The target is a DUF2283 domain-containing protein from Verrucomicrobiota, or possibly one domain of it. The site considered here is built mainly from strands, with a short helical stretch and loop residues alongside, and mixes charged and nonpolar side chains. The binder is a nanobody of 121 residues.

Target sequence: MKKETQKLIVHSSRPPVVEFDAEAMAVYVRFRPGKVARTVECEASSMHVAIDLNGRGDVLGIEAIGMQELVIEQLLAAARVETPKIDYSRARLIATGSLIPA

Starting binder: QVQLVETGGGSVQAGDSLTLSCAASERISSLYAIGWYRQVPGKEREPVAALRSYSGSTNYADSVEGRFTISRDNAKNTMYLRMSSLKPEDTAVYYCAAVDSIRYIDDFKYWGQGTQVTVSS

In silico complex, binder last:
Amino acid sequence: MKKETQKLIVHSSRPPVVEFDAEAMAVYVRFRPGKVARTVECEASSMHVAIDLNGRGDVLGIEAIGMQELVIEQLLAAARVETPKIDYSRARLIATGSLIPA
Amino acid sequence: QVQLVETGGGSVQAGDSLTLSCAASERISSLYAIGWYRQVPGKEREPVAALRSYSGSTNYADSVEGRFTISRDNAKNTMYLRMSSLKPEDTAVYYCAAVDSIRYIDDFKYWGQGTQVTVSS
């Protein structure tokens, strides 16, 4: 069965933690903690998207590579992920360091 | 599961050049980052050079910048480390390493078995 027939849902209204690497054009949006049981991958326009799910199939986080500007609503649409209302103004943004520490 | 195999190590003189190769069992373009580490006996592994697969951007350790060049050939599924102006302090076991997600950037997940580089003065 193709993935587009399933809804993927974030079961948390907490502001996410966003880790980003501008040099790689990579971002991870973590909506909630948990053990990753499986990952669903897809291509959306010009980016690669990976969605981490726990054992119940709830969304833990979404990785995007090739996204030059993070627009969370566009990422959610591309990943076909639904969320409750989230106050993104309180999200924590964490820049990743160089692959080669000084 | 990504398997990485290094080749190209050997013994050279100070000032010489040497190129290491790293063959991957899966597409390098599908990894987040791939790179080289080295280890001198009795010391911890240290990063040498890294390449971000999607953008192609590179980073180098200060001790090798200007002397070493990391590159890739996606058609051959192979990464390279071109080392020039080699110094005795570059003597180490060199490891190819890869990570498939930004989530694991601090914990390179896949490692080769290493290749010895020895630089004599």
């Amino acid at each position: 069965m193709k993935k587009e027939t399933q809804k993927l849902i974030v079961h948390s209204s907490r502001p996410p933690v966003v880790e980003f690497d501008a040099e790689a054009m990579a971002v991870y949006v973590r909506f909630r903690p948990g053990k990753v049981a499986r990952t669903v991958e897809c291509e959306a326009s010009s980016m690669h998207v990976a969605i981490d799910l726990n054992g119940r199939g709830d969304v833990l986080g979404i990785e995007a590579i090739g996204m030059q500007e993070l627009v969370i609503e566009q990422l959610l649409a591309a990943a076909r992920v639904e969320t409750p209302k989230i106050d993104y103004s309180r999200a924590r943004l964490i820049a990743t360091g160089s692959l080669i520490p000084a | 599961q990504v398997q990485l195999v290094e080749t190209g190590g050997g013994s050279v003189q100070a000032g010489d050049s040497l190129t290491l190769s790293c063959a991957a069992s899966e597409r390098i373009s599908s990894l987040y980052a791939i790179g080289w580490y080295r280890q001198v006996p009795g010391k911890e592994r240290e990063p040498v050079a890294a390449l971000r697969s999607y953008s192609g951007s590179t980073n180098y350790a200060d001790s090798v910048e200007g002397r070493f060049t990391i590159s890739r050939d996606n058609a051959k599924n192979t990464m390279y480390l071109r080392m020039s102006s080699l110094k005795p302090e570059d003597t180490a076991v060199y490891y190819c390493a890869a990570v498939d997600s930004i989530r694991y950037i601090d914990d390179f997940k896949y490692w080769g078995q290493g290749t010895q580089v020895t630089v004599s003065s």

Residues are numbered sequentially along each chain, not by an antibody scheme. All structures and binding outcomes here are computed predictions, not measurements. Each step alters the working design, the best binder so far.

The first step is Ser55Gly, in the binder's CDR2 loop. Carrying it, the binder forms a predicted interaction that about matches that of the starting design. Neither version can be placed reliably on the target, so there are no contacts to compare. The change is set aside.

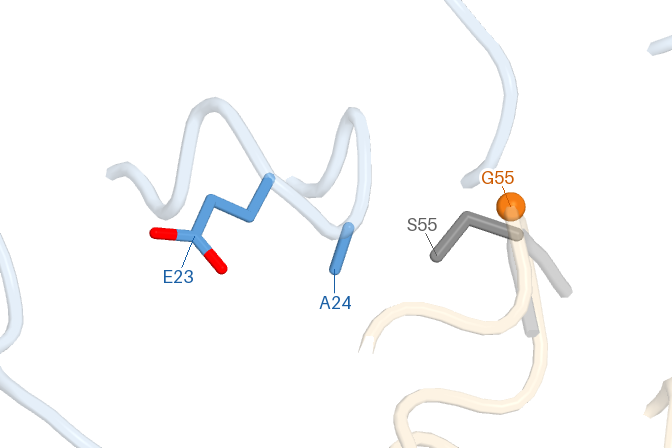
Ser55Gly near target Glu23 and Ala24, with the old side chain gray, the new one orange and target residues blue. These views use one predicted model apiece and draw its polar contacts as dashes; some don't hold up in repeat predictions, and the text doesn't count them.

The next step combines Ser29Asp and Leu31Phe in CDR1, Tyr54Val in CDR2 and Ile105Arg in CDR3. There is reason to expect that together they make binding stronger. A defined pose appears, in which the binder's Arg105 forms a salt bridge with target Glu19 and rests against target Thr96. Its Val54 meets target Ile65, which Phe31 only grazes, while Asp29 finds no lasting partner. The charge pairing and nonpolar contact are both plausible contributors, but neither is isolated here. All four changes enter the working design.

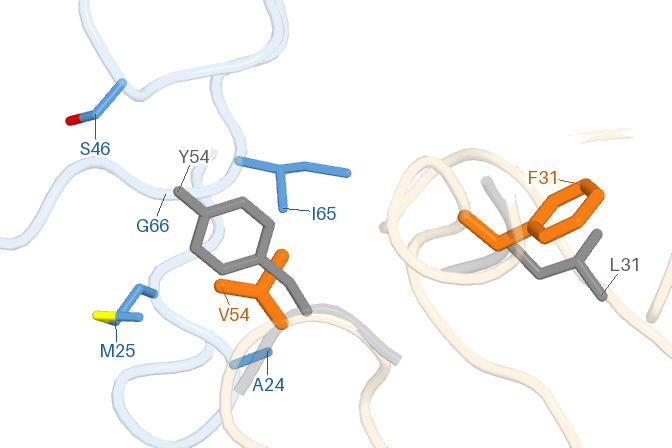
Tyr54Val and Leu31Phe with target Ala24, Met25, Ser46, Ile65 and Gly66.

Val54Tyr and Ser57Thr in CDR2, with Asp100Glu and Arg103Ala in CDR3, may render the binder less potent, according to the prediction. The pose becomes uncertain. Binder Arg103 had lain against target Tyr28 and paired with target Asp52, which alanine cannot do, and tyrosine adds bulk where valine met target Ile65. The other two positions had only marginal contacts. The cause cannot be singled out, and none is kept.

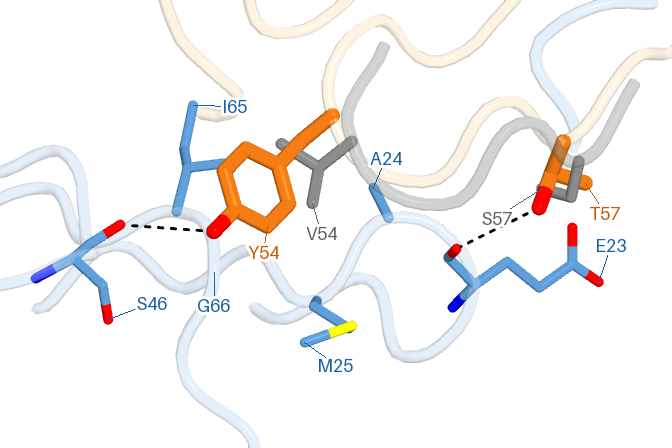
Val54Tyr and Ser57Thr with target Glu23, Ala24, Met25, Ser46, Ile65 and Gly66.

The Asp106Lys variant, altered in CDR3, is predicted to bind much as the working design does. Neither side chain holds a steady contact with the target, which may be why reversing the charge matters so little. Elsewhere, binder Arg103 draws closer to target Asp52 and Glu63, while Val54 leaves target Ile65. Asp106 stays.

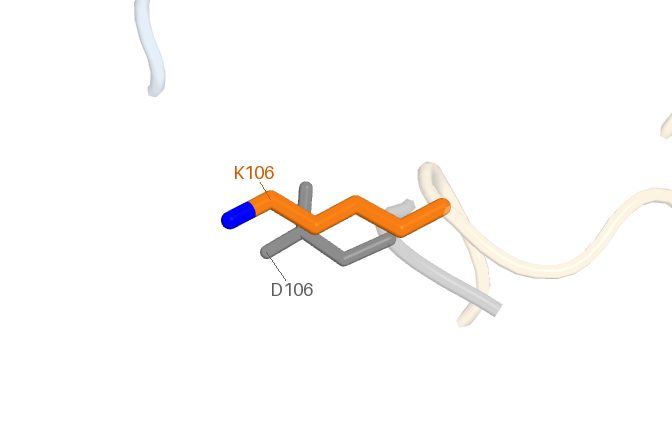
Asp106Lys, with no target residue close enough to be drawn.

With Ser55Gly introduced again, now in the working design, the predicted affinity rises sharply. Serine had hydrogen-bonded to the backbone of target Glu23 and touched target Ala24, whereas glycine merely brushes Glu23. Its neighbors shift, however: binder Val54 moves from target Ile65 to Ala24, and binder Ser57 settles against Glu23. Binder Ile102 also loses touch with target Tyr28. Glycine allows backbone angles that other residues resist, so it may let CDR2 seat better against the helix. A change that was neutral in one background is valuable in another, and it is kept.

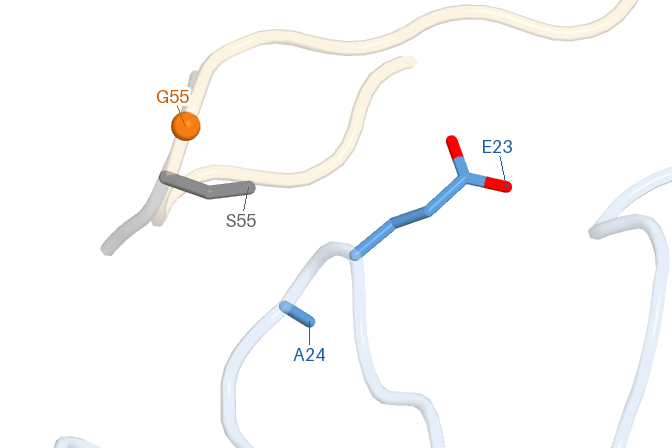
Ser55Gly with target Glu23 and Ala24.

Next comes Ile102Val, in CDR3. Put simply, it is predicted to make the binder stick far less tightly. Isoleucine nestles among target Phe20, Asp21, Ala26, Glu63 and Thr96. Valine keeps the backbone hydrogen bond to Glu63, but otherwise touches only target Ala26 and Val27. Being one carbon shorter, it probably leaves this space underfilled. Ile102 stays.

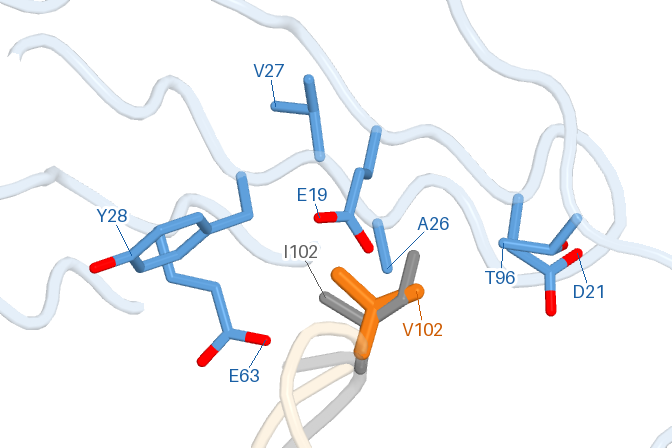
Ile102Val with target Glu19, Asp21, Ala26, Val27, Tyr28, Glu63 and Thr96.

Carrying Ser57His in CDR2, the binder forms a much weaker predicted interaction than the working design. Serine sits against target Glu23 and hydrogen-bonds to it, while the histidine variant has no dependable pose. Histidine can also donate a hydrogen bond, but its ring may be too large for so close an approach. The change is dropped.

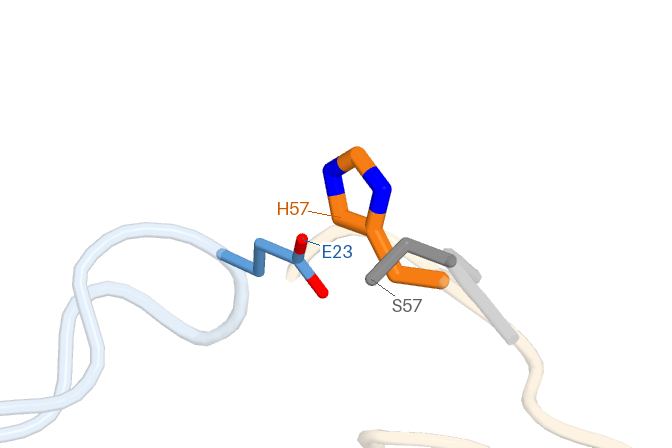
Ser57His with target Glu23.

There is reason to expect that Arg52Asn, also in CDR2, makes binding far weaker. The binder's arginine forms salt bridges with target Asp21 and Glu23, hydrogen-bonds to the backbone of target Gly97, and lies against target Ala24 and Leu99. Asparagine is shorter and neutral, so it probably cannot link these parts of the site, and the complex no longer takes a clear shape. Arg52 stays.

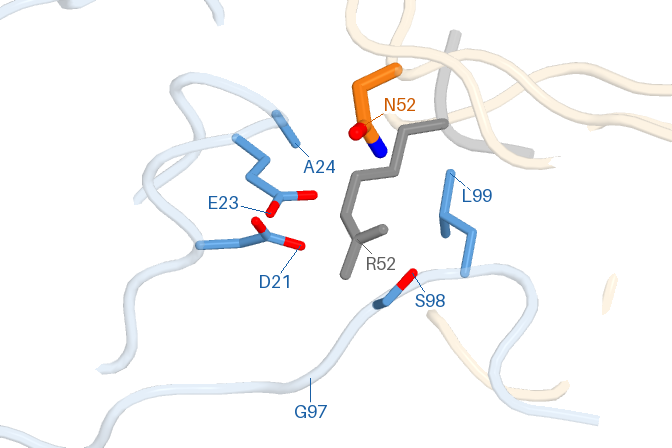
Arg52Asn with target Asp21, Glu23, Ala24, Gly97, Ser98 and Leu99.

Arg105Gln, in CDR3, may render the binder far less potent, by the prediction. Glutamine still rests against target Thr96, but the salt bridge to target Glu19 disappears. Since the one contact survives, the loss of the positive charge is the likely cause. The change is discarded.

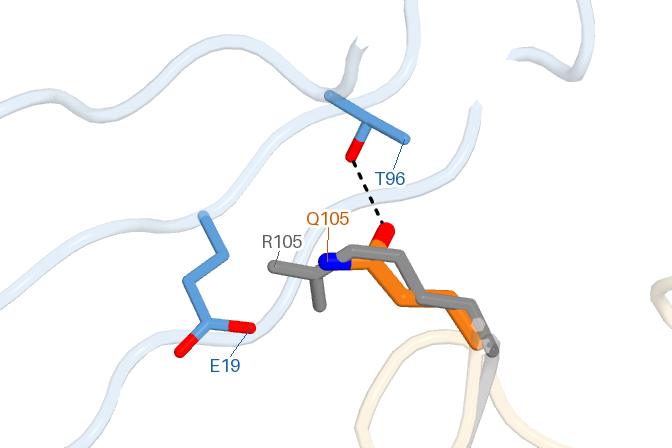
Arg105Gln with target Glu19 and Thr96.

The variant combining Tyr32Trp in CDR1, Asn59Ser in CDR2, and Ser101Arg and Tyr104Ile in CDR3 is predicted to be a much weaker binder. It cannot be placed with confidence. Binder Tyr32 had hydrogen-bonded to target Asp21 and touched target Ala24, Ala26 and Leu99, and Asn59 had lain along target Ser98 to Ile100, bonding to the Leu99 backbone. Binder Ser101 had bonded to target Glu63, while Tyr104 only skimmed target Val36. With so much disturbed, no single change can be blamed, and none is kept.

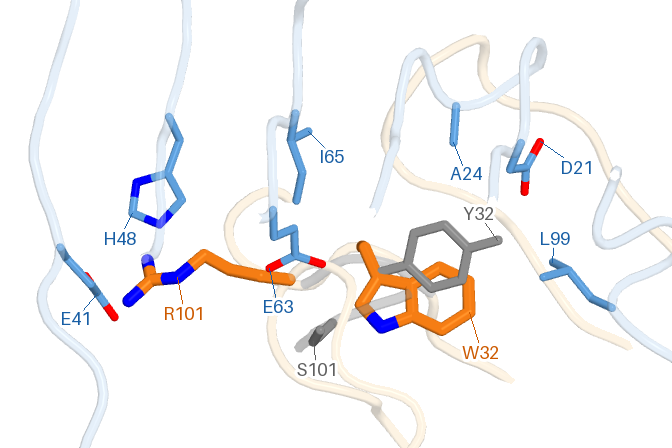
Tyr32Trp and Ser101Arg, with the variant laid onto the earlier design's pose, beside target Asp21, Ala24, Glu41, His48, Glu63, Ile65 and Leu99.

With Ala50Val in CDR2 and Asp100Tyr, Arg103His and Tyr104Val in CDR3, the predicted affinity falls steeply. Binder His103 keeps the contact with target Tyr28 but loses the salt bridge to target Asp52. Binder Val50 reaches target Ile100 as well as Leu99, yet binder Ala33 and Asn59 stop resting on Leu99, and Ile102 leaves target Thr96. Binder positions 100 and 104 remain peripheral. Lost charge pairing and crowding near Leu99 could both contribute. The set is dropped.

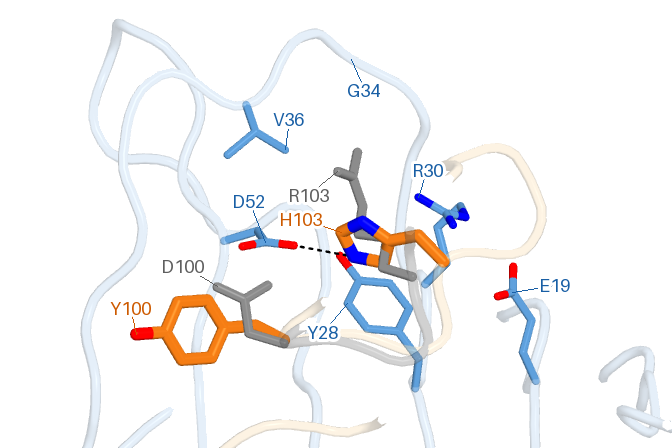
Arg103His and Asp100Tyr with target Glu19, Tyr28, Arg30, Gly34, Val36 and Asp52.

Another step makes Arg105Ala in CDR3. Put simply, the binder is expected to stick far less tightly. Alanine reaches neither target Glu19 nor Thr96, and binder Ile102 loses Thr96 too. Together with the glutamine result, this suggests that the position needs a long, positively charged side chain. Arg105 stays.

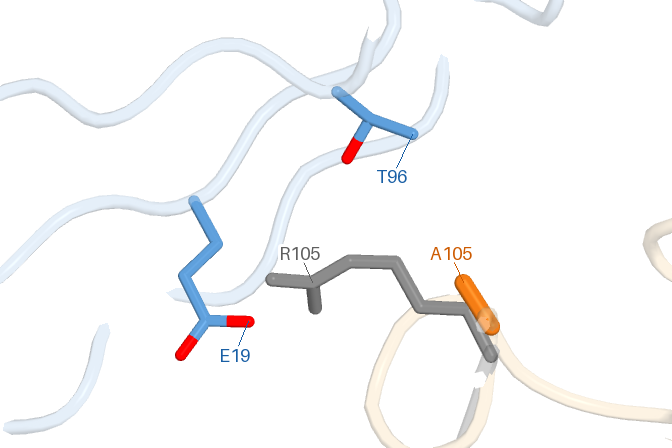
Arg105Ala with target Glu19 and Thr96.

Carrying Ser53Gly in CDR2, the binder forms a stronger predicted interaction than the working design. Neither residue steadily touches the target, so contacts do not explain the gain. Added backbone freedom next to binder Arg52 is one possibility. The change is carried forward.

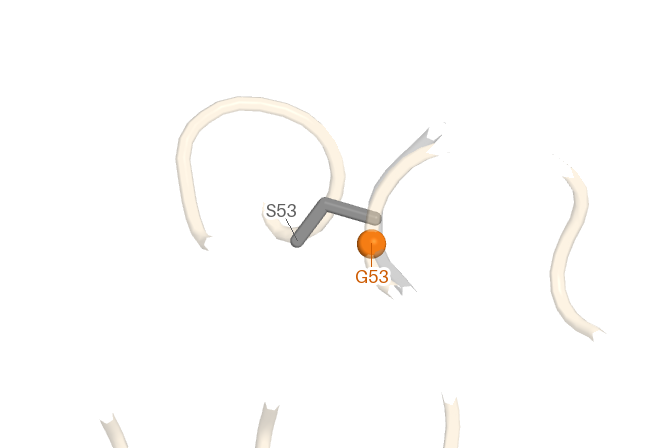
Ser53Gly, with no target residue close enough to be drawn.

There is reason to expect that Arg52Tyr, in CDR2, makes binding much weaker. As with asparagine, the pose becomes unreliable. Tyrosine offers size and a hydroxyl group, but cannot replace the salt bridges to target Asp21 and Glu23. Since a small and a large neutral residue both fare poorly, charge is probably central here. Arg52 is retained.

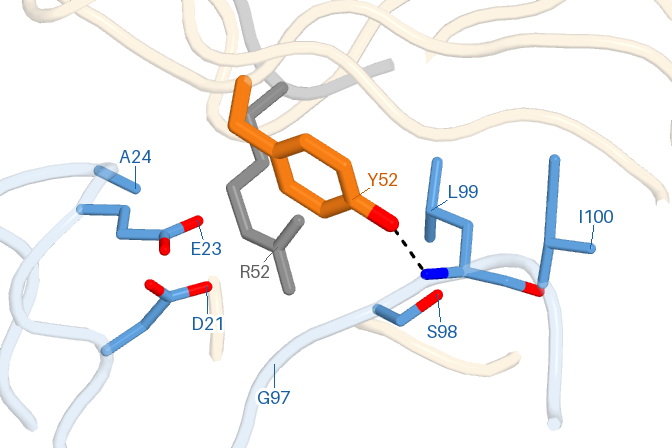
Arg52Tyr with target Asp21, Glu23, Ala24, Gly97, Ser98, Leu99 and Ile100.

Asp29Ser in CDR1, Val54Phe and Gly55Asp in CDR2, and Asp100Thr in CDR3 may together render the binder far less potent, as modelled. No clear pose remains. Binder Asp29 and Asp100 had little or no contact, so suspicion falls on CDR2, without proof. Phenylalanine adds bulk where valine met target Ala24, and aspartate restricts the backbone while bringing a like charge toward target Glu23. None is kept.

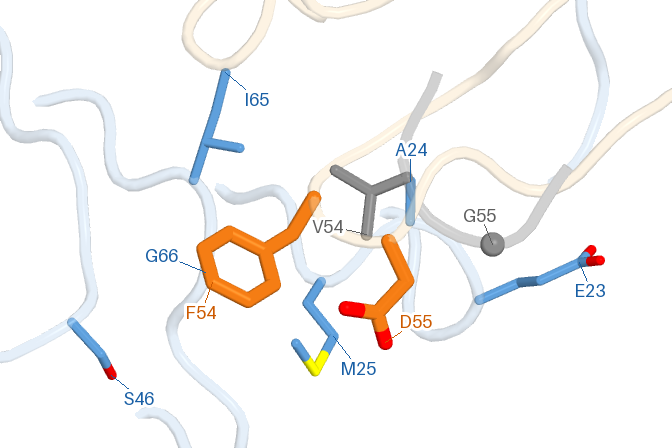
Val54Phe and Gly55Asp with target Glu23, Ala24, Met25, Ser46, Ile65 and Gly66.

The variant with Ile34Met in CDR1, Val54Tyr and Gly55Asp in CDR2, and Arg105Tyr in CDR3 is predicted to be a far weaker binder. Its position on the target is again uncertain. Binder Ile34 had no steady contact, but the other changes put a ring near target Ala24, add an acid near target Glu23 and remove the charge facing target Glu19. Any of these could be costly, and the working design stands.

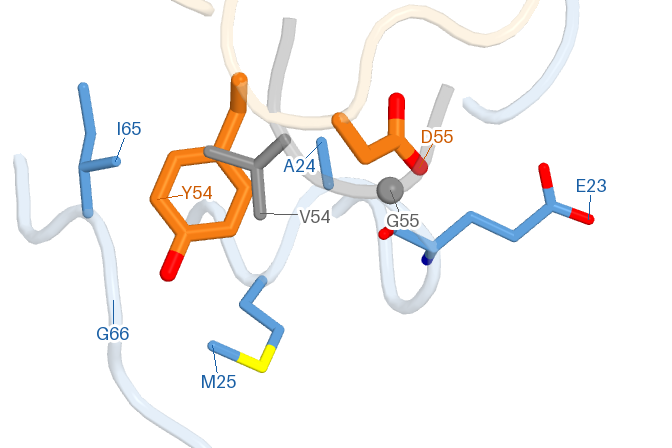
Val54Tyr and Gly55Asp with target Glu23, Ala24, Met25, Ile65 and Gly66.

With Ser101Arg introduced alone in CDR3, the predicted affinity rises. Serine offered a hydrogen bond to target Glu63, whereas arginine forms salt bridges with both target Asp52 and Glu63 and lies against target Ala50. Binder Arg103 adjusts, trading its salt bridge to Glu63 for a backbone hydrogen bond, loosening its fit against Asp52 and nearing the like charge of target Arg30. The added pairing with the acids apparently outweighs these costs. The change is kept, which shows that a substitution from an unfavorable group can be useful on its own.

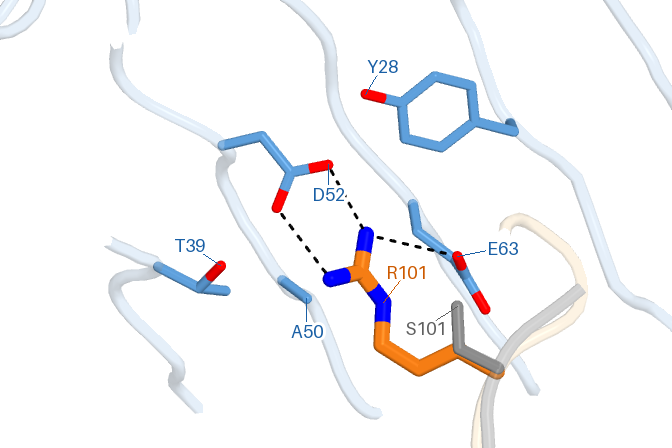
Ser101Arg with target Tyr28, Thr39, Ala50, Asp52 and Glu63.

This is the best design overall, with a confidently modelled interface and far stronger predicted binding than the start. It carries Ser29Asp, Leu31Phe, Ser53Gly, Tyr54Val, Ser55Gly, Ser101Arg and Ile105Arg.

Final binder: QVQLVETGGGSVQAGDSLTLSCAASERIDSFYAIGWYRQVPGKEREPVAALRGVGGSTNYADSVEGRFTISRDNAKNTMYLRMSSLKPEDTAVYYCAAVDRIRYRDDFKYWGQGTQVTVSS

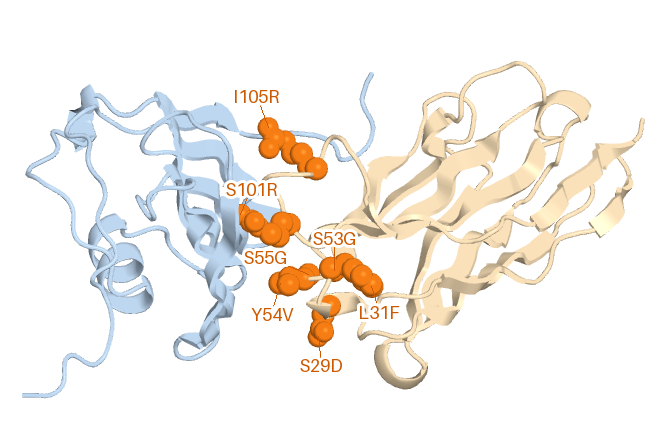
The whole final complex, with the target pale blue, the binder pale orange and side chains that differ from the start shown as orange spheres.

For this target, the predictions favor long, positive side chains facing its acids: binder Arg52 at target Asp21 and Glu23, Arg105 at target Glu19, Arg101 at target Asp52 and Glu63, and probably Arg103 at Asp52 too. They favor isoleucine at binder position 102 to fill the space by target Ala26, and a compact CDR2 with glycines at 53 and 55 and a small hydrogen-bond donor at 57. Binder Tyr32, Ala33, Pro47, Ala50 and Asn59 cradle target Leu99 and Ile100, though none is tested alone.

The predictions argue against neutral residues at binder positions 52 and 105, shortening 102, and histidine at 57. Aromatic rings at 54 and an acid at 55 also look unfavorable, though that evidence comes only from designs differing at several positions.